# Tuning an antibody against a UPF0237 protein

The target is the UPF0237 protein HMPREF9430_00184 from Bacillota, or possibly one domain of it.

Target sequence: MRAVITVVGKDKPGILAYIATKCAEREINIVDVTQKVLQDLFTMIMIVEVPSNLENFRKVAYDLESAGDEQHLKVHVMHEDIFNSMHTI

Starting antibody Fv: VH: QVQLVQSGAEVKKPGSSVKVSCKASGGYLFIRHISWVRQAPGQGLEWMGWIYQLLGGINYAQKFQGRVIITADESSNTAYMELNSLKSEDTAVYYCAKNLFGGFYDDDDDDDDDDVIWGQGTMVTVSS VL: DIVLTQTPLSLPVSLGDQASISCRSSQSVQEIEGDILFHWYLQKPGQSPKLLIYKVSNRASGVPDRFSGSGSGTDFTLKISRVEAEDLGVYFCSQLSEKLHVTFGAGTKLELK

Computed backbone of the complex, before any changes:
């Protein structure tokens, strides 16, 4: 199952490595990464594949979001379908 | 703390267009969705659409599809709503609102970036 | 789009009364990522709306515990256990649909008798 992960926070070394490690620990495959730094603000969008265990998606999302909080990073995990709904022009 | 400041009141003629600005201070506008909501005199709230520039997302209410253009300028930290082909029934106060959804970002964090914030409103009057 | 029907449209009260406002949706309000994105706003005269209750039952920061929200499916309720003068104004329910469209109820004016 695909998901979109957004990461926002004060720019500092190692943000990508930290989040990617947290994904790897949960067998989440990273399909695409786009990052941008605006002044001192780090922003990143990841397209990922979460293992096809539907009952645990919300738990994985919460877990990644909590891991972000430990580093003062705002992490949000959403289903790809929600992300695709944002593009209905 | 994030604040949204909107452009001043406007008086317009039928058939013209209006472009209302919404500038954020104390935070970054483009990392959250910004909605536009209007309120005709003595009436309720009517959602017009939103933009989520970080994710490239944009959405319009069906009623306004084809007449409304919502944009954002990252460098000036400002969102815009343009309403075309104005009619007298478009006379309303127009609000911008940050994070109107509320629920995509857990409010338990006590983080100001997750708060629902409204601009002060911009009165647009359409009259002959 | 989902239509939200508020009742009553006008709710005259005395200070200290209980107040109850109903909001009915034309379709069941679905969960988005495990949450029902159904909110209540209060708009005082001459002011912008302010978030009061989010995700059905959670009070926004600074909202007194005399406010409570409940509901599921198509039926949602806002209750005020003891109305105070600062509670007067217009209450709007709102929802976010699966298409990420927002709709509002027509509003309920809470006013003194």
């Amino acid at each position: 199952m695909r998901a979109v992960i957004t990461v926002v926070g004060k720019d500092k070394p190692g943000i990508l490595a930290y989040i990617a490690t947290k994904c790897a620990e949960r067998e989440i495959n990273i399909v695409d990464v786009t990052q941008k730094v605006l002044q001192d603000l780090f922003t990143m969008i990841m397209i990922v594949e979460v293992p096809s265990n539907l009952e645990n998606f919300r738990k994985v999302a919460y877990d990644l979001e909590s891991a972000g909080d430990e580093q003062h990073l705002k992490v949000h995990v959403m289903h790809e379908d929600i992300f695709n709904s944002m593009h209905t022009i | 703390q994030v604040q949204l400041v909107q452009s001043g009141a406007e008086v317009k003629k039928p058939g013209s267009s209006v472009k209302v600005s919404c500038k954020a201070s104390g935070g970054y506008l483009f990392i959250r969705h910004i909605s536009w909501v209007r309120q005709a005199p003595g009436q309720g709230l009517e959602w017009m659409g939103w933009i989520y520039q970080l994710l490239g997302g944009i959405n319009y209410a069906q009623k306004f599809q084809g007449r409304v253009i919502i944009t954002a300028d990252e460098s000036s930290n400002t969102a815009y709503m343009e309403l075309n082909s104005l009619k007298s029934e478009d006379t309303a106060v127009y609000y911008c609102a940050k994070n109107l959804f509320g629920g995509f970002y857990d409010d338990d964090d006590d983080d100001d970036d997750d708060d629902v914030i409204w601009g002060q409103g911009t009165m647009v009057t359409v009259s002959s | 789009d989902i239509v939200l029907t508020q009742t009553p449209l006008s709710l005259p009260v005395s200070l200290g009364d209980q107040a109850s406002i109903s909001c009915r949706s034309s379709q069941s309000v679905q969960e988005i990522e495990g949450d029902i994105l159904f909110h209540w706003y209060l708009q005082k005269p001459g002011q912008s709306p302010k978030l009061l209750i989010y995700k059905v039952s959670n009070r926004a920061s600074g909202v007194p515990d005399r406010f409570s929200g409940s509901g599921s499916g198509t039926d949602f309720t806002l209750k005020i256990s003891r109305v105070e003068a600062e509670d007067l104004g217009v209450y709007f329910c709102s929802q976010l649909s699966e298409k990420l469209h927002v709709t509002f109820g027509a509003g309920t004016k809470l006013e003194l008798k």

The site combines target strands, carrying V8, L38, I45, H76 and M78, with a helical stretch around I82 and M86. Numbering runs sequentially along each chain rather than following an antibody scheme. All structures here are modeled, and every verdict on binding is a prediction drawn from them, not a measurement. Each round modifies the best design so far, the incumbent.

## Round 1: Heavy-chain 55 and light-chain 100

Changing L to M at heavy-chain position 55 and L to N at light-chain position 100 is predicted to be severely damaging. L55 originally nestles among target T6, I45, M78, F83 and M86, while L100 covers target I82, S85 and M86. The variant cannot be placed reliably, and neither change can be blamed alone.

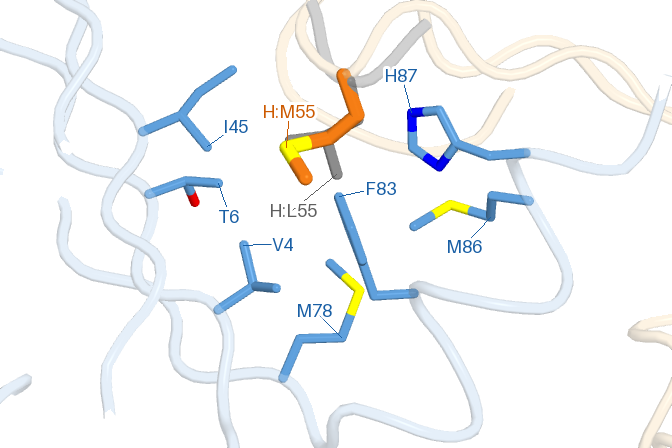
Heavy-chain L (gray) to M (orange) at position 55, with target residues including I45, M78 and M86 in blue. These views use one predicted model apiece and draw its polar contacts as dashes; the text goes by what most predictions agree on, which may be fewer bonds.

## Round 2: Heavy-chain 104

F to I at heavy-chain position 104 is predicted to be tolerated. The CDR-H3 ring rests against target H76 and I82, whereas isoleucine makes a backbone hydrogen bond to H76. The trade may be roughly even, and the incumbent stays.

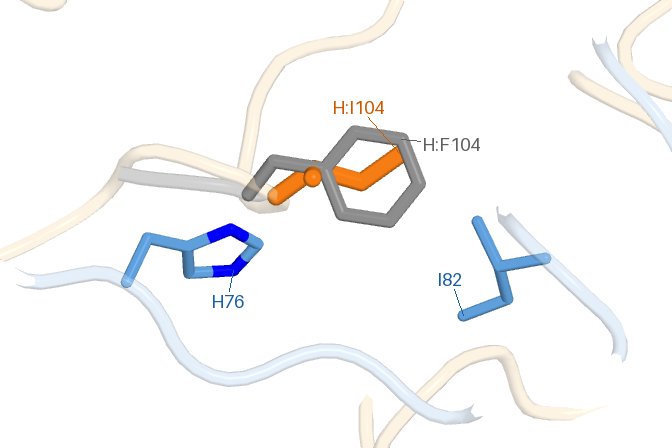
Heavy-chain F to I at position 104, beside target H76 and I82.

## Round 3: Heavy-chain 31

Swapping I to S at heavy-chain position 31 is predicted to be harmless, but is not kept. Both side chains reach target V8 from CDR-H1, suggesting that this contact needs little bulk.

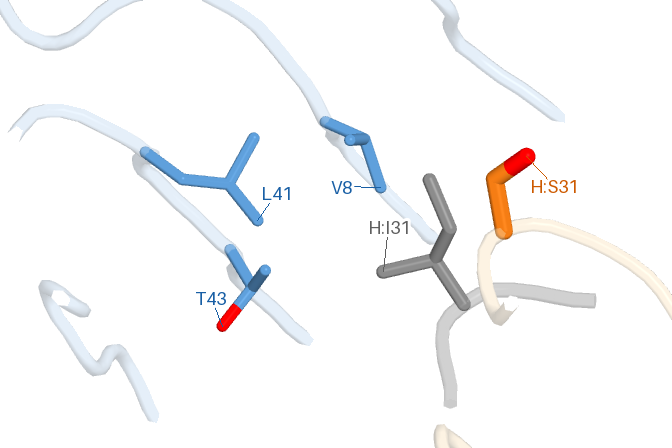
Heavy-chain I to S at position 31, near target V8, L41 and T43.

## Round 4: Heavy-chain 28

Y to L at heavy-chain position 28 is predicted to impair binding. Either residue leans on target L41, so the contacts leave the loss unexplained. Tyrosine stays.

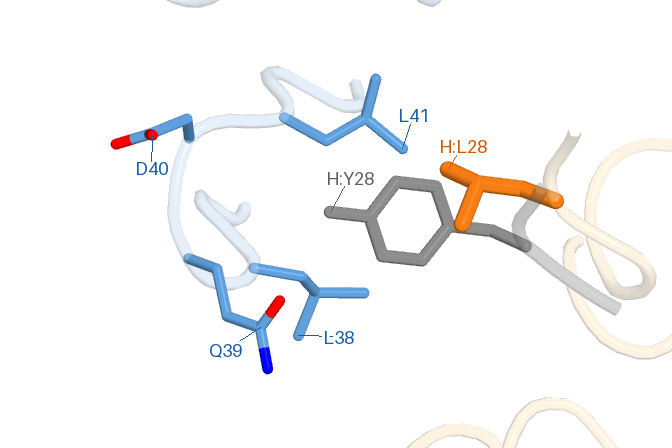
Heavy-chain Y to L at position 28, with target L38 through L41.

## Round 5: Light-chain 34

With G to R at light-chain position 34, the design scores level with the incumbent, which stays. Both residues only graze target R58 from CDR-L1, perhaps too lightly for the added positive charge to matter.

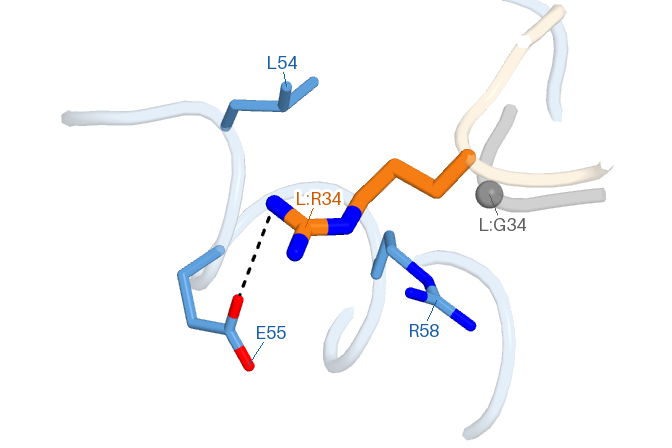
Light-chain G to R at position 34, near target E55 and R58.

## Round 6: Heavy-chain 57 and 104

Together, G to I at heavy-chain position 57 and F to T at heavy-chain position 104 are predicted to be harmful. I57 presses on target M86 and H87, which glycine only brushed, but heavy-chain L55 loses its M86 contact and its backbone hydrogen bond to H87. T104 also lets go of target H76 and I82. Crowding in CDR-H2, the missing ring or both could be responsible.

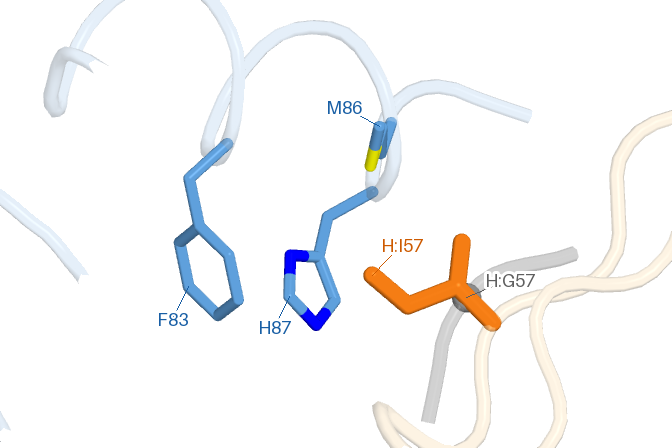
Heavy-chain G to I at position 57, beside target F83, M86 and H87.

## Round 7: Heavy-chain 56

G to D at heavy-chain position 56 is predicted to improve binding greatly, making this the new incumbent. The backbone hydrogen bond to target H87 persists, while heavy-chain E74 and light-chain I32 loosen from target L38 and I82, respectively. These contacts do not explain the gain. Aspartate is less flexible than glycine and might steady CDR-H2.

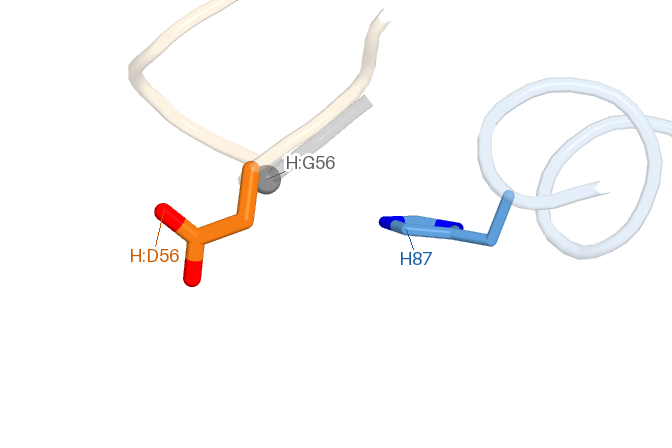
Heavy-chain G to D at position 56, next to target H87.

## Round 8: Heavy-chain 30 and 105

Pairing F to Q at heavy-chain position 30 with Y to F at heavy-chain position 105 is predicted to be tolerated, and the incumbent holds. Q30 largely gives up the ring's contact with target L38 and T43. F105 keeps target H76 and adds M78 and M86, so a loss and a gain may cancel.

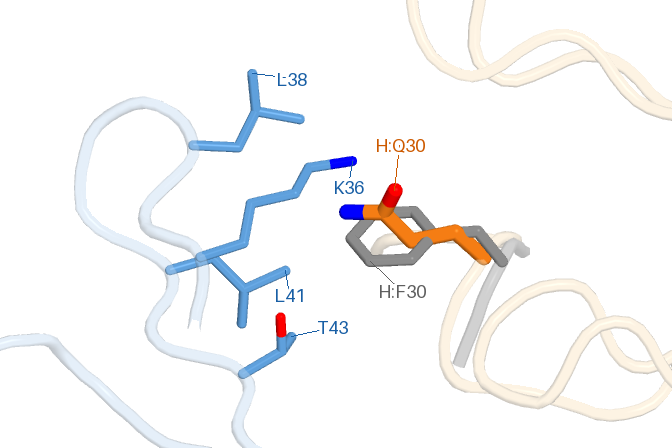
Heavy-chain F to Q at position 30, with target K36, L38, L41 and T43.

## Round 9: Light-chain 100

L to E at light-chain position 100 scores far below the incumbent. This CDR-L3 leucine lies against target S85 and M86, and the variant has no dependable modeled placement. Covering that surface with a carboxylate would probably strip water from the charge without offering it a partner.

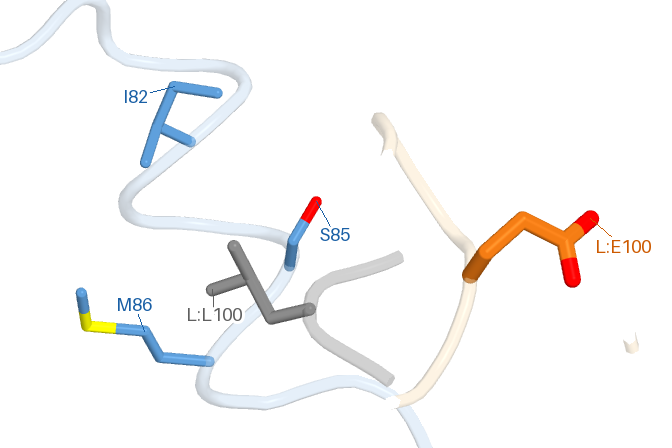
Light-chain L to E at position 100, overlaid on the incumbent's pose beside target I82, S85 and M86.

## Round 10: Heavy-chain 55 and 105

Combining L to K at heavy-chain position 55 with Y to F at heavy-chain position 105 is predicted to be very harmful. Beforehand, L55 occupies the largely nonpolar patch around target I45 and F83, and Y105 meets target H76. Afterward, the arrangement is too uncertain to read. Charged lysine is the likelier culprit, since F105 appeared in a tolerated pair, though neither change is tested alone.

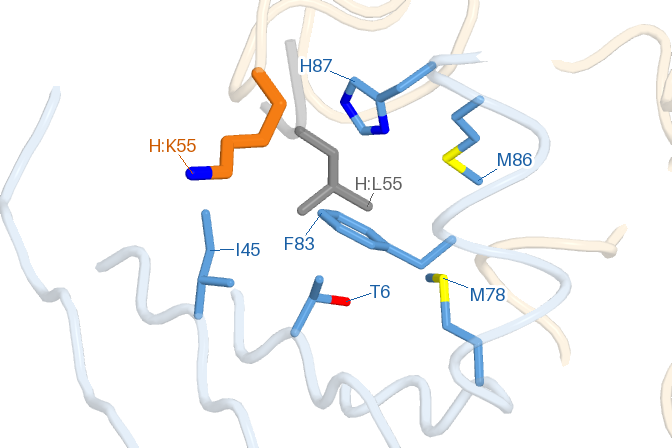
Heavy-chain L to K at position 55, overlaid on the incumbent's pose among target I45, M78, F83 and M86.

## Round 11: Heavy-chain 57

Changing G to Q at heavy-chain position 57 is predicted to be damaging. Like isoleucine earlier, glutamine settles against target M86 and H87. Again heavy-chain L55 loses its hold on both, and now on target M78 too. The repetition suggests that a bulky side chain here dislodges a more valuable neighbor.

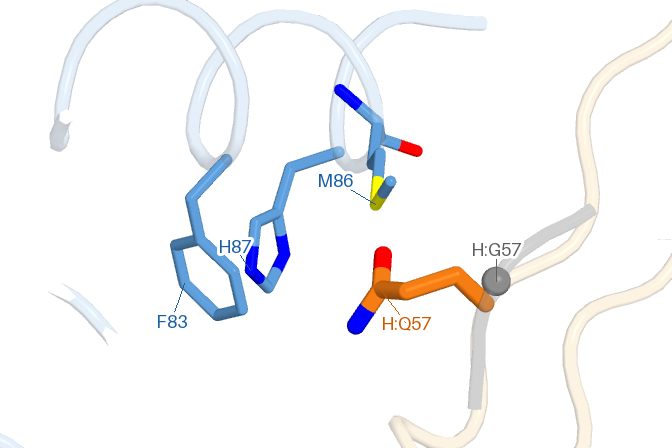
Heavy-chain G to Q at position 57, beside target F83, M86 and H87.

## Round 12: Light-chain 32 and 33

I to Y at light-chain position 32, with E to F at light-chain position 33, is predicted to impair binding sharply. Y32 meets target I82 more fully than isoleucine did. However, E33's hydrogen bond to target H76 and contacts with M78 and I82 vanish, and F33 instead engages target L54, H79 and R58. Heavy-chain F104 also loses target H76. The pair seems to shift the interface unfavorably.

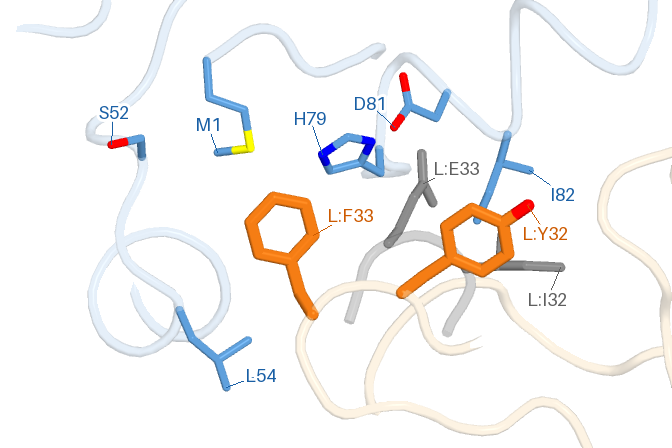
Light-chain I to Y at position 32 and E to F at position 33, with the old binder overlaid on the new pose near target L54, H79 and I82.

## Round 13: Heavy-chain 30

F to Y at heavy-chain position 30 is predicted to be advantageous and is carried forward. Both rings contact target L38 and T43. Nearby, heavy-chain Y28 trades a hydrogen bond to the target Q39 backbone for one to D40, so the added hydroxyl may act indirectly by adjusting CDR-H1.

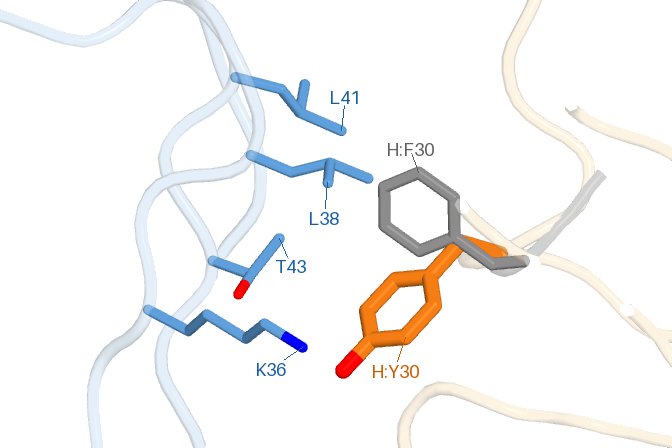
Heavy-chain F to Y at position 30, with target K36, L38, L41 and T43.

## Round 14: Heavy-chain 31 and 104

With I to V at heavy-chain position 31 and F to W at heavy-chain position 104, the design scores above the incumbent and replaces it. Valine preserves the contacts with target V8 and L41. Tryptophan keeps target H76 and I82 and extends to M86, although heavy-chain Y30 loses target T43. The larger ring is a plausible contributor, but the credit belongs to the pair.

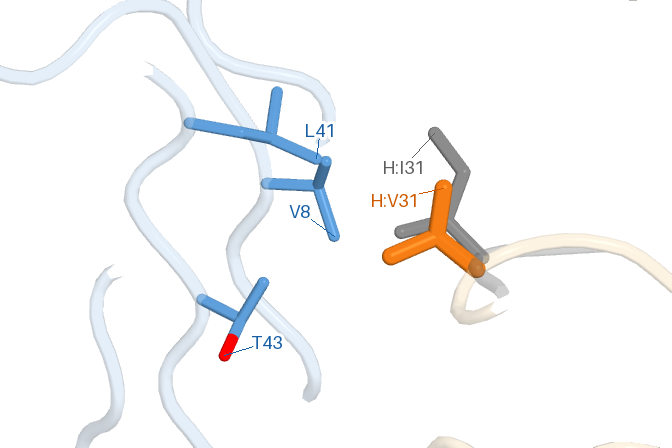
Heavy-chain I to V at position 31, near target V8, L41 and T43.

## Round 15: Heavy-chain 105 and light-chain 98

Y to I at heavy-chain position 105 plus E to S at light-chain position 98 is predicted to be harmless, and the incumbent remains. Isoleucine still meets target H76, suggesting that a ring is optional here. Serine, like glutamate, merely skims target S85.

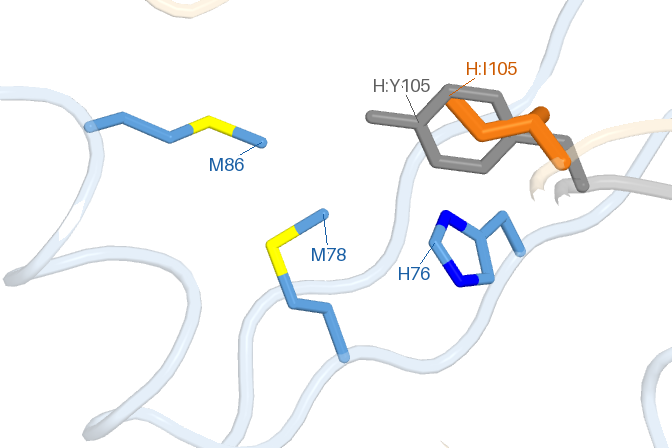
Heavy-chain Y to I at position 105, with target H76, M78 and M86.

## Round 16: Heavy-chain 115

D to Y at heavy-chain position 115 scores about even with the incumbent and is not adopted. Neither residue makes lasting target contact from this part of CDR-H3, which probably explains the indifference.

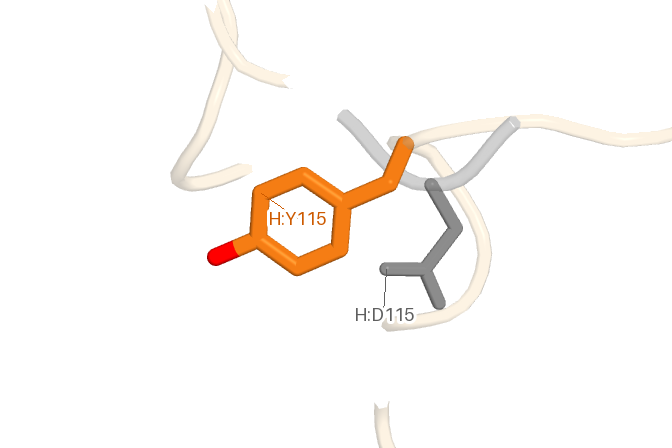
Heavy-chain D to Y at position 115, with no target residue close enough to draw.

## The resulting design

The best design comes from round 14 and is predicted to bind far better than the start. It carries four heavy-chain changes: F to Y at position 30, I to V at position 31, G to D at position 56 and F to W at position 104.

Final sequence: VH: QVQLVQSGAEVKKPGSSVKVSCKASGGYLYVRHISWVRQAPGQGLEWMGWIYQLLDGINYAQKFQGRVIITADESSNTAYMELNSLKSEDTAVYYCAKNLFGGWYDDDDDDDDDDVIWGQGTMVTVSS VL: DIVLTQTPLSLPVSLGDQASISCRSSQSVQEIEGDILFHWYLQKPGQSPKLLIYKVSNRASGVPDRFSGSGSGTDFTLKISRVEAEDLGVYFCSQLSEKLHVTFGAGTKLELK

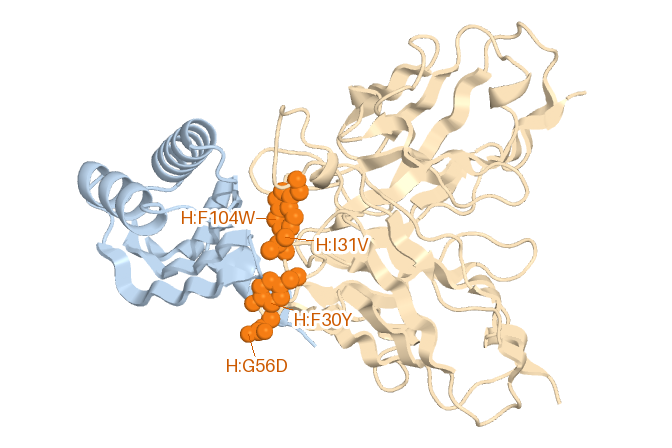
The final complex, with the target pale blue, the binder pale orange and side chains that differ from the start as orange spheres.

## What this target wants

The predictions favor nonpolar cover for target M86 and its surroundings, supplied by leucines at heavy-chain 55 and light-chain 100 alongside the untested heavy-chain W50 and Y52. In CDR-H2, they prefer aspartate at 56 and glycine at 57. They also favor tyrosines at heavy-chain 28 and 30, facing target L38 through L41, and tryptophan at heavy-chain 104 paired with valine at 31. Light-chain E33 provides a polar partner for target H76.

The models argue against charge at light-chain 100 and probably heavy-chain 55, bulk at heavy-chain 57, and paired aromatics at light-chain 32 and 33. An added contact seems a poor bargain when it loosens the ones already holding this site.